Fitting an antibody to elongation factor P

How does an antibody grip a surface where carboxylates, tyrosine rings and exposed backbone lie side by side? It has to cover the nonpolar parts while supplying partners for the polar groups it takes out of water. That is the problem posed by this site on elongation factor P, a bacterial translation factor. All structures and binding effects here are computed, not measured.

The target sequence is: MALANDLRKGMAIRYNKHPAIILEVQHRTPGNLRAFVQALIRYISTGKSAEVRFSSTEKVELVEITRQILEFSYTDYHGYHFLEPKTYETVSLQEDLVVSIKEYLTENLLVTVLKIEGSPVQIELPSSVNLKVIESPEGVRGDSTNNVLKPATLETGKVVHVPLFIKEGQAVKIDTRTGAYLGRAD

The starting antibody Fv is: VH: QVQLEQSGAEVKKPGSSVKVSCKASGPTDTKYYLSWVRQAPGQGLEWMGRIFIYTGATNYAQKFQGRVTFTADKSTATSYMELRSLKSEDTAVYYCARALGINSPGILEVWGLGTTVTVSS VL: DIVMTQSPLSLPVIPGEPASISCRSSQSLVNRQGLNYLDWYLQKPGQSPQLLIYLASKRASGVPDRFSGSGSGTDFTLTISRVEAEDVGVYYCLQQYNKFQLTFGGGTKLEIK

Modelled complex:
């Protein structure tokens, strides 16, 4: 437990029984009113942000948050298996942590696992990943724009839209937040 | 548990085409890879290629490029392999096989019972 | 294409004795993490192939522990510690190192003397 007055950007708290990360903190001292702390928090489970207000003397539950960098290795009947890059120790994660990002997972991809009180709760991808195109139709060019896009299926099964000049077998760079094509990878 | 049900045996003449079906039954989604593998009489297994059911994206073995087409109908959970310009050496049992996962497209976990195609004049 | 060579072509065995089957690839199947992209399948008489071993050494679901895989790089071995009558059939290795051009070995027929 900590006083709200001691909260800082980057701390993790439990708010309404849910873990959240403090993105911004402002200490307010209005004229004839009691001081308060206004914080912008992001719920870890949903990624949604909220502005919350605390009395400066209000007690707030802090949570321990750690990050572990892992390298993707393989998947099988028992889950998704990663290696710690320095020790080569295997870290296995359950499908429910991976389901939203598994279409970006390729051999040797480095990810960051967010842990709360030692338990994995979220996987953070790099901002971009490189994936090979396994199928894309031949491009059809229109007259009206330079940037006509076509669908392409990548090696992980993900579908993205790419420029017409991208061919099967080429590696492309993909934005992991939007799914958008960022350019050739080779 | 997923099962793969294949269409019945076919007898074809040289120069014609054949279309073999593979229907998935049991609990399954559409985000999986299906491979096609053939086996000529007395011979080994030969990988023909695969299809990602969700998008219809295909990857054909080089030997079959231009002669084979894989398709999928998600509404009926049925996939198809069509081999054109048949020759006697295309006489074989044709298997469909489902991959273990989308990150494991080459590990062939579930197999159909096979479809015998005989090409004779 | 990656060429897969199996030996022996035929392997007669007495029940209860061990058996070993070799698979050699024309190029290395190991990645930077030490994973070997080599799988083993068994086709029993009159049946479809079934997965036995994946990633060189990992047993598929339901496969008895008398089956084991070993090897790395270009040389791989499937070992059956004590052959049972139900183990007869043709064993195939499959390389999936080239994710776009998978190739099987020629097969090894295991039979009871």
């Amino acid at each position: 437990m900590a006083l709200a007055n001691d909260l800082r950007k980057g701390m993790a708290i439990r708010y309404n029984k849910h873990p959240a990360i403090i993105l911004e903190v402002q200490h307010r001292t209005p004229g004839n009113l009691r001081a308060f702390v206004q914080a912008l928090i992001r719920y870890i489970s949903t990624g949604k942000s909220a502005e919350v207000r605390f009395s400066s003397t209000e007690k707030v539950e802090l949570v321990e948050i750690t990050r572990q960098i892992l390298e993707f290795s393989y998947t099988d009947y028992h889950g998704y298996h990663f290696l710690e890059p320095k020790t080569y120790e295997t870290v296995s994660l359950q499908e429910d942590l991976v389901v939203s990002i598994k279409e970006y997972l390729t051999e040797n991809l480095l990810v960051t696992v967010l842990k709360i009180e030692g338990s994995p709760v979220q996987i953070e991808l790099p901002s971009s990943v490189n994936l090979k195109v396994i199928e894309s139709p031949e491009g059809v060019r229109g007259d009206s724009t330079n940037n006509v896009l076509k669908p392409a299926t990548l090696e992980t099964g993900k579908v993205v839209h790419v420029p017409l000049f991208i061919k099967e077998g080429q590696a492309v760079k993909i934005d992991t937040r939007t799914g958008a094509y960022l350019g050739r990878a080779d | 548990q997923v099962q793969l049900e294949q269409s019945g045996a076919e007898v074809k003449k040289p120069g014609s085409s054949v279309k073999v079906s593979c229907k998935a039954s049991g609990p399954t989604d559409t985000k999986y890879y299906l491979s096609w593998v053939r086996q000529a009489p007395g011979q080994g297994l030969e990988w023909m290629g695969r299809i990602f059911i969700y998008t219809g994206a295909t990857n054909y073995a080089q030997k079959f490029q231009g002669r084979v087409t894989f398709t999928a109908d998600k509404s009926t959970a049925t996939s198809y392999m069509e081999l054109r310009s048949l020759k006697s050496e295309d006489t074989a049992v044709y298997y469909c096989a489902r991959a273990l996962g989308i990150n494991s497209p080459g590990i062939l976990e579930v197999w159909g019972l096979g479809t015998t195609v005989t090409v004779s004049s | 294409d990656i060429v897969m060579t199996q030996s022996p072509l035929s392997l007669p065995v007495i029940p209860g004795e061990p058996a070993s089957i070799s698979c050699r690839s024309s190029q290395s199947l190991v990645n930077r993490q030490g994973l070997n992209y080599l799988d083993w399948y068994l086709q029993k008489p009159g049946q479809s192939p079934q997965l036995l071993i994946y990633l060189a050494s990992k047993r598929a679901s339901g496969v008895p522990d008398r089956f084991s895989g070993s090897g790395s790089g270009t040389d791989f071995t499937l070992t059956i510690s004590r052959v049972e009558a139900e183990d007869v059939g043709v064993y195939y290795c499959l390389q999936q190192y080239n994710k776009f051009q998978l190739t099987f070995g020629g097969g090894t027929k295991l039979e009871i003397k």

Antibody residues carry H: or L: for the heavy or light chain, numbered sequentially along each, and target residues have no prefix. Each candidate is made from, and compared with, the best design so far, the incumbent.

We begin with G to R at position H:56 and Q to E at position L:33. The candidate ranks far lower. H:G56, in CDR-H2, only grazes E135, but L:Q33, in CDR-L1, hydrogen-bonds to E71, S73, N108 and the F72 backbone. Glutamate removes the amide donor and may be repelled by E71, though no reliable pose emerges to show this.

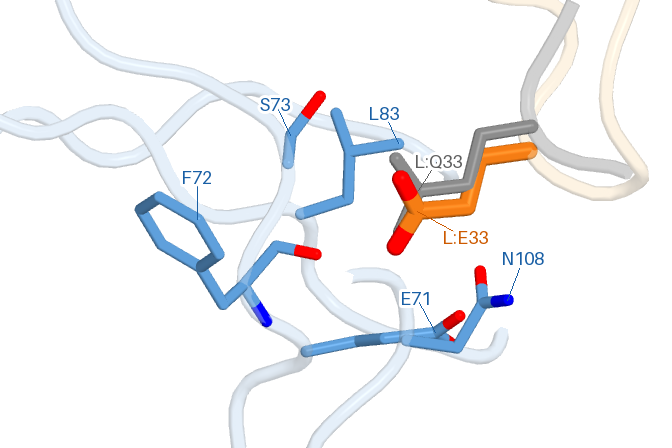
Q to E at position L:33 near E71, S73 and N108, with the old side chain gray, the new orange and target residues blue. Each close-up shows one of several predicted models, with close polar atoms joined by dashes; some don't hold up in repeat predictions, and the text doesn't count them.

Next come A to S at position H:57 and Q to H at position L:33, which are predicted to weaken binding greatly. H:A57 nestles against I134, E135 and T153, where a hydroxyl may be unwelcome, and a rigid imidazole may miss glutamine's partners. Both ideas are conjecture, because this candidate's placement is uncertain.

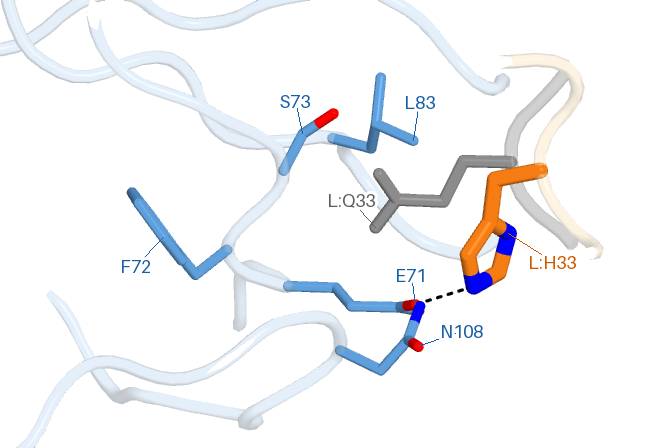
Q to H at position L:33, beside E71, S73 and N108.

With Y to S at position H:33 and N to E at position H:103, the design ranks far lower. Both original residues hydrogen-bond to target backbone, H:Y33 of CDR-H1 at E155 and H:N103 of CDR-H3 at L105. Serine probably lacks the reach, and glutamate cannot donate to a carbonyl, but again there is no trustworthy pose.

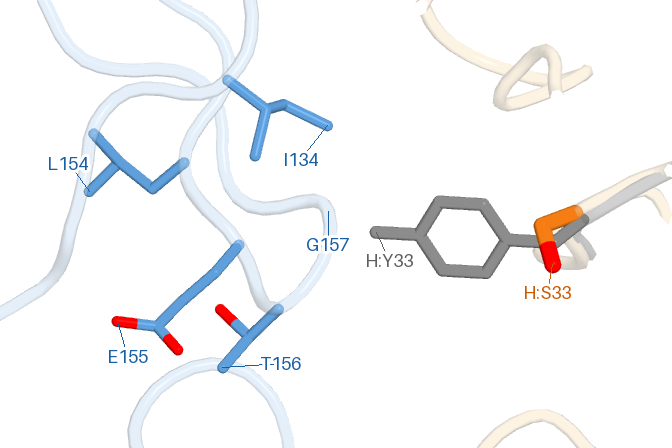
Y to S at position H:33, overlaid on the earlier pose near I134, E155 and T156.

Now take T to S at position H:55 and Y to F at position L:37. The modelled interface improves, and this becomes the incumbent. Serine keeps threonine's hydrogen bond and packing with T153 but leaves V159, which H:Y54 now covers. L:Y37 only brushes E107, and phenylalanine makes no lasting contact. Removing the methyl may let CDR-H2 settle better, although either edit could be responsible.

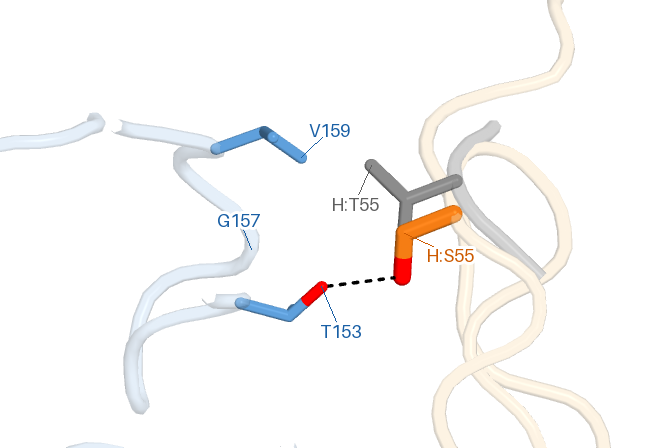
T to S at position H:55, with T153, G157 and V159.

Y to F at position H:33 and E to D at position H:109 together are predicted to stabilize the complex, and both are carried forward. Without its hydroxyl, the H:33 ring trades the E155 backbone bond for packing against I134 and T156. In CDR-H3, the shorter acid stays against Y77 and adds a hydrogen bond to it, while H:I102 reaches T156. These gains apparently outweigh losses elsewhere, including H:Y54's contact with V159.

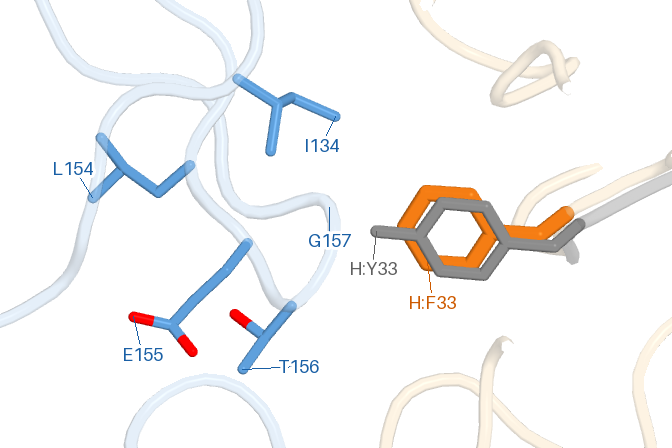
Y to F at position H:33, with I134, E155 and T156.

In CDR-L1, we try N to Y at position L:31 and L to M at position L:35. The modelled interface deteriorates sharply. Tyrosine merely rests against E107, where asparagine makes a hydrogen bond, while methionine keeps Y74 and adds S73. The lost bond or methionine's flexibility may be costly, and a new salt bridge from L:K99 to E107 does not compensate.

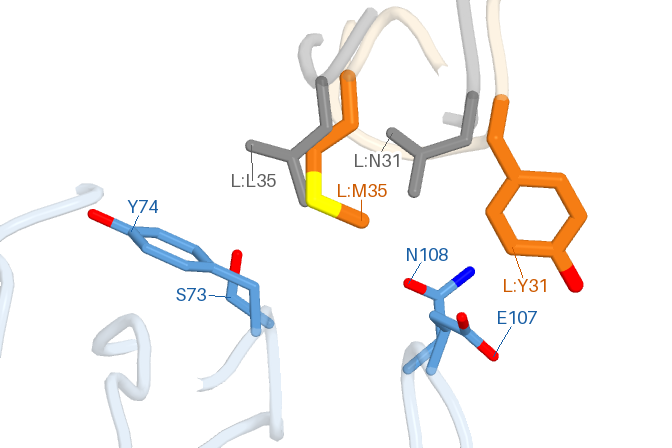
N to Y at position L:31 and L to M at position L:35, near S73, Y74 and E107.

In CDR-L2, K to M at position L:58 and S to M at position L:61 leave predicted binding essentially unchanged, so the incumbent stays. Lysine's hydrogen bond to Y74 disappears, but L:M58 still lies against Y74 and L:M61 against Y77. Covering these rings may matter more than that bond.

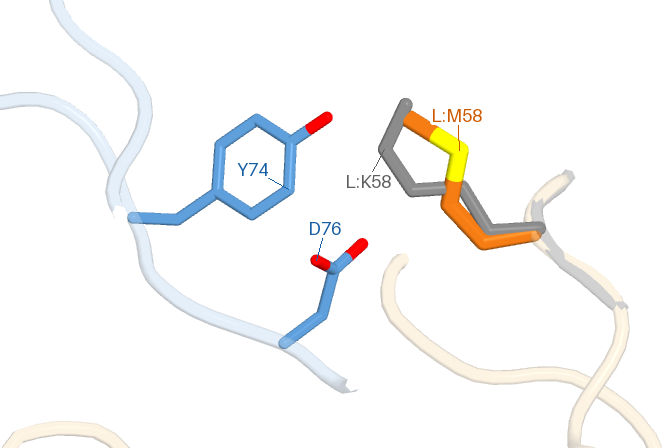
K to M at position L:58, beside Y74 and D76.

Q to W at position L:33, paired with L to M at position L:35, is predicted to destabilize the complex severely. Tryptophan bonds to E71 but gives up glutamine's bonds to S73, N108 and the F72 backbone, a plausible cost. Methionine retains Y74, yet both candidates carrying it so far fare badly, so it remains suspect.

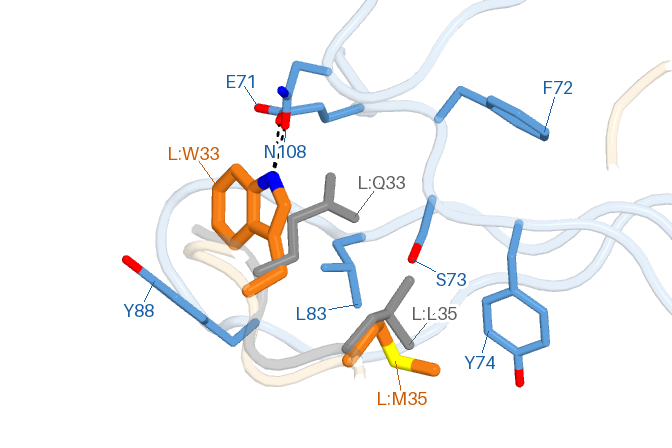
Q to W at position L:33 and L to M at position L:35, near E71, Y74 and L83.

What about Q to N at position L:33 with K to T at position L:99? The candidate ranks about level and is not adopted. The shorter amide loses F72 and S73 but keeps N108 and L83 and bonds to E71. In CDR-L3, threonine forfeits lysine's salt bridge to E155. Unless the edits offset each other, an amide seems sufficient at L:33 and the bridge dispensable.

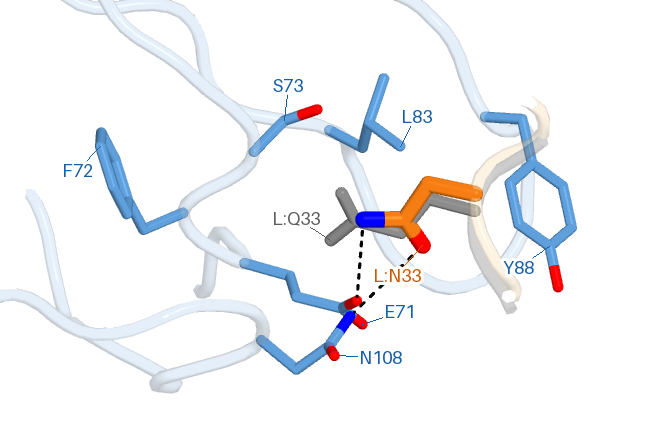
Q to N at position L:33, with E71, L83 and N108.

The next candidate carries N to I at position H:103 and K to Q at position L:58, and ranks much lower. Isoleucine touches F72 but cannot replace asparagine's hydrogen bonds to the backbone of K102 and L105. Glutamine, unlike the earlier methionine, nearly loses Y74. Either loss could matter, as could H:T58 letting go of E135 elsewhere.

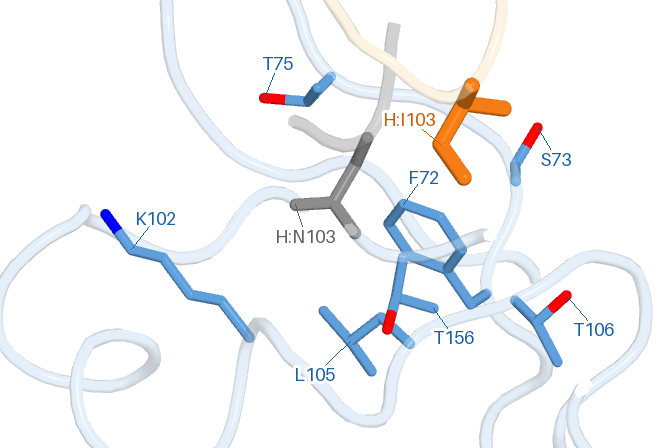
N to I at position H:103, near F72, K102 and L105.

S to Q at position H:104 and N to H at position L:31 are predicted to weaken binding. Where serine scarcely meets T75, glutamine hydrogen-bonds to it and leans on Y74. Histidine stays against E107 but bonds to N108 instead. The richer contacts do not explain the decline, though losing the E107 bond echoes the tyrosine at L:31.

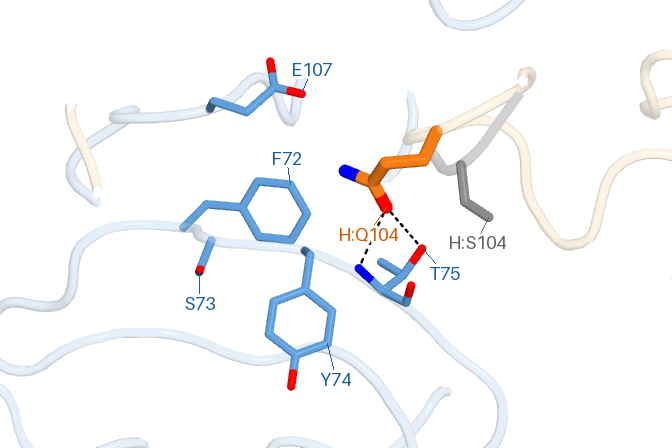
S to Q at position H:104, with Y74, T75 and E107.

Within CDR-H3, consider L to Y at position H:100 and D to V at position H:109. Here the modelled interface deteriorates greatly. Tyrosine keeps leucine's contacts with D76 and Y77, bonds to their backbone and reaches T75, while valine loses aspartate's hydrogen bond to Y77. Further off, H:F33 leaves T156 and H:T58 leaves E135, so the larger ring may be shifting the heavy chain.

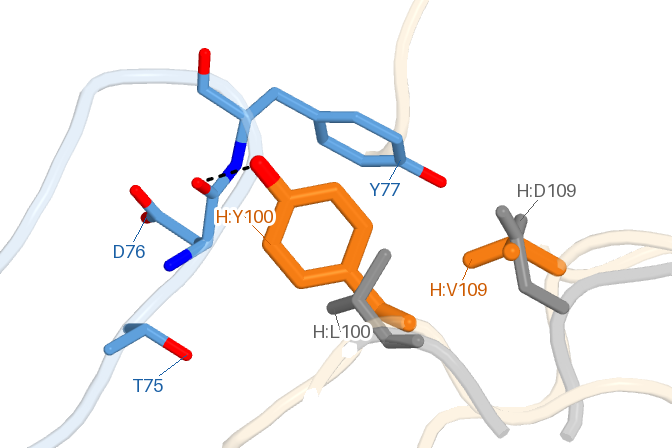
L to Y at position H:100 and D to V at position H:109, against T75, D76 and Y77.

S to P at position H:104 with D to E at position H:109 makes no appreciable difference to predicted binding, and the incumbent stands. Proline's backbone gains a hydrogen bond with that of T75, while glutamate touches Y77 without aspartate's bond. The effects may cancel, or both may be small.

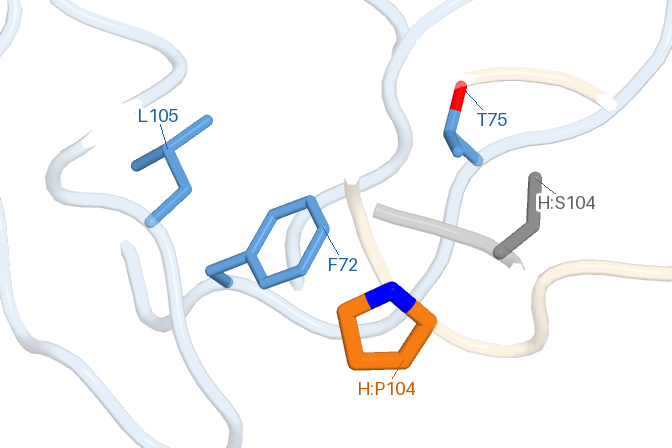
S to P at position H:104, near F72, T75 and L105.

With S to H at position H:55 and N to T at position H:103, the candidate ranks lower. Histidine leaves T153 for V159 and the G157 backbone. Threonine bonds to T75 and touches F72 and L105, but drops asparagine's backbone bonds, and H:K31 loses its salt bridge to E103. The new partners seem to be poorer substitutes.

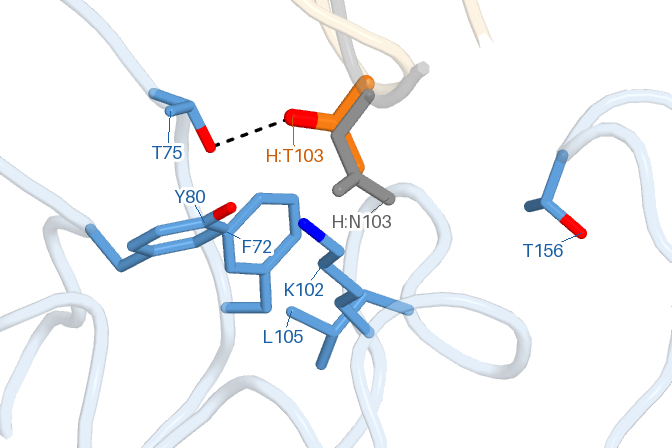
N to T at position H:103, with T75, K102 and L105.

The best design overall therefore combines Y to F at position H:33, T to S at position H:55, E to D at position H:109 and Y to F at position L:37. Together, these conservative edits are predicted to strengthen binding greatly over the start, with a confidently modelled interface.

Its sequence is: VH: QVQLEQSGAEVKKPGSSVKVSCKASGPTDTKYFLSWVRQAPGQGLEWMGRIFIYSGATNYAQKFQGRVTFTADKSTATSYMELRSLKSEDTAVYYCARALGINSPGILDVWGLGTTVTVSS VL: DIVMTQSPLSLPVIPGEPASISCRSSQSLVNRQGLNFLDWYLQKPGQSPQLLIYLASKRASGVPDRFSGSGSGTDFTLTISRVEAEDVGVYYCLQQYNKFQLTFGGGTKLEIK

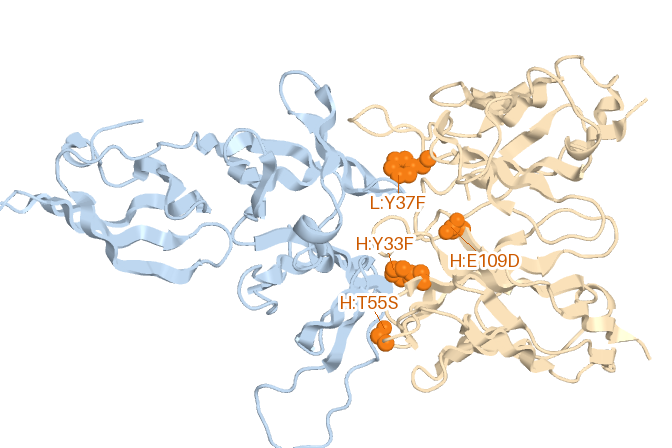
The final complex, with the target pale blue, the antibody pale orange and side chains that differ from the start as orange spheres.

So what does this target want? Because the edits come in pairs, each preference is an inference. The predictions favor amides at the polar anchors: asparagine at H:103 for the K102 and L105 backbone, asparagine at L:31 for E107, and glutamine or asparagine at L:33 near N108. They favor phenylalanine at H:33 against I134 and T156, and small residues beside T153, serine at H:55 and alanine at H:57. They also favor covering the target's tyrosines, Y74 with leucine at L:35 and lysine or methionine at L:58, and Y77 with leucine at H:100 and an acid at H:109. They argue against replacing the amides with rings, acids or branched side chains, and against gaining contacts in one loop at the expense of established hydrogen bonds in another.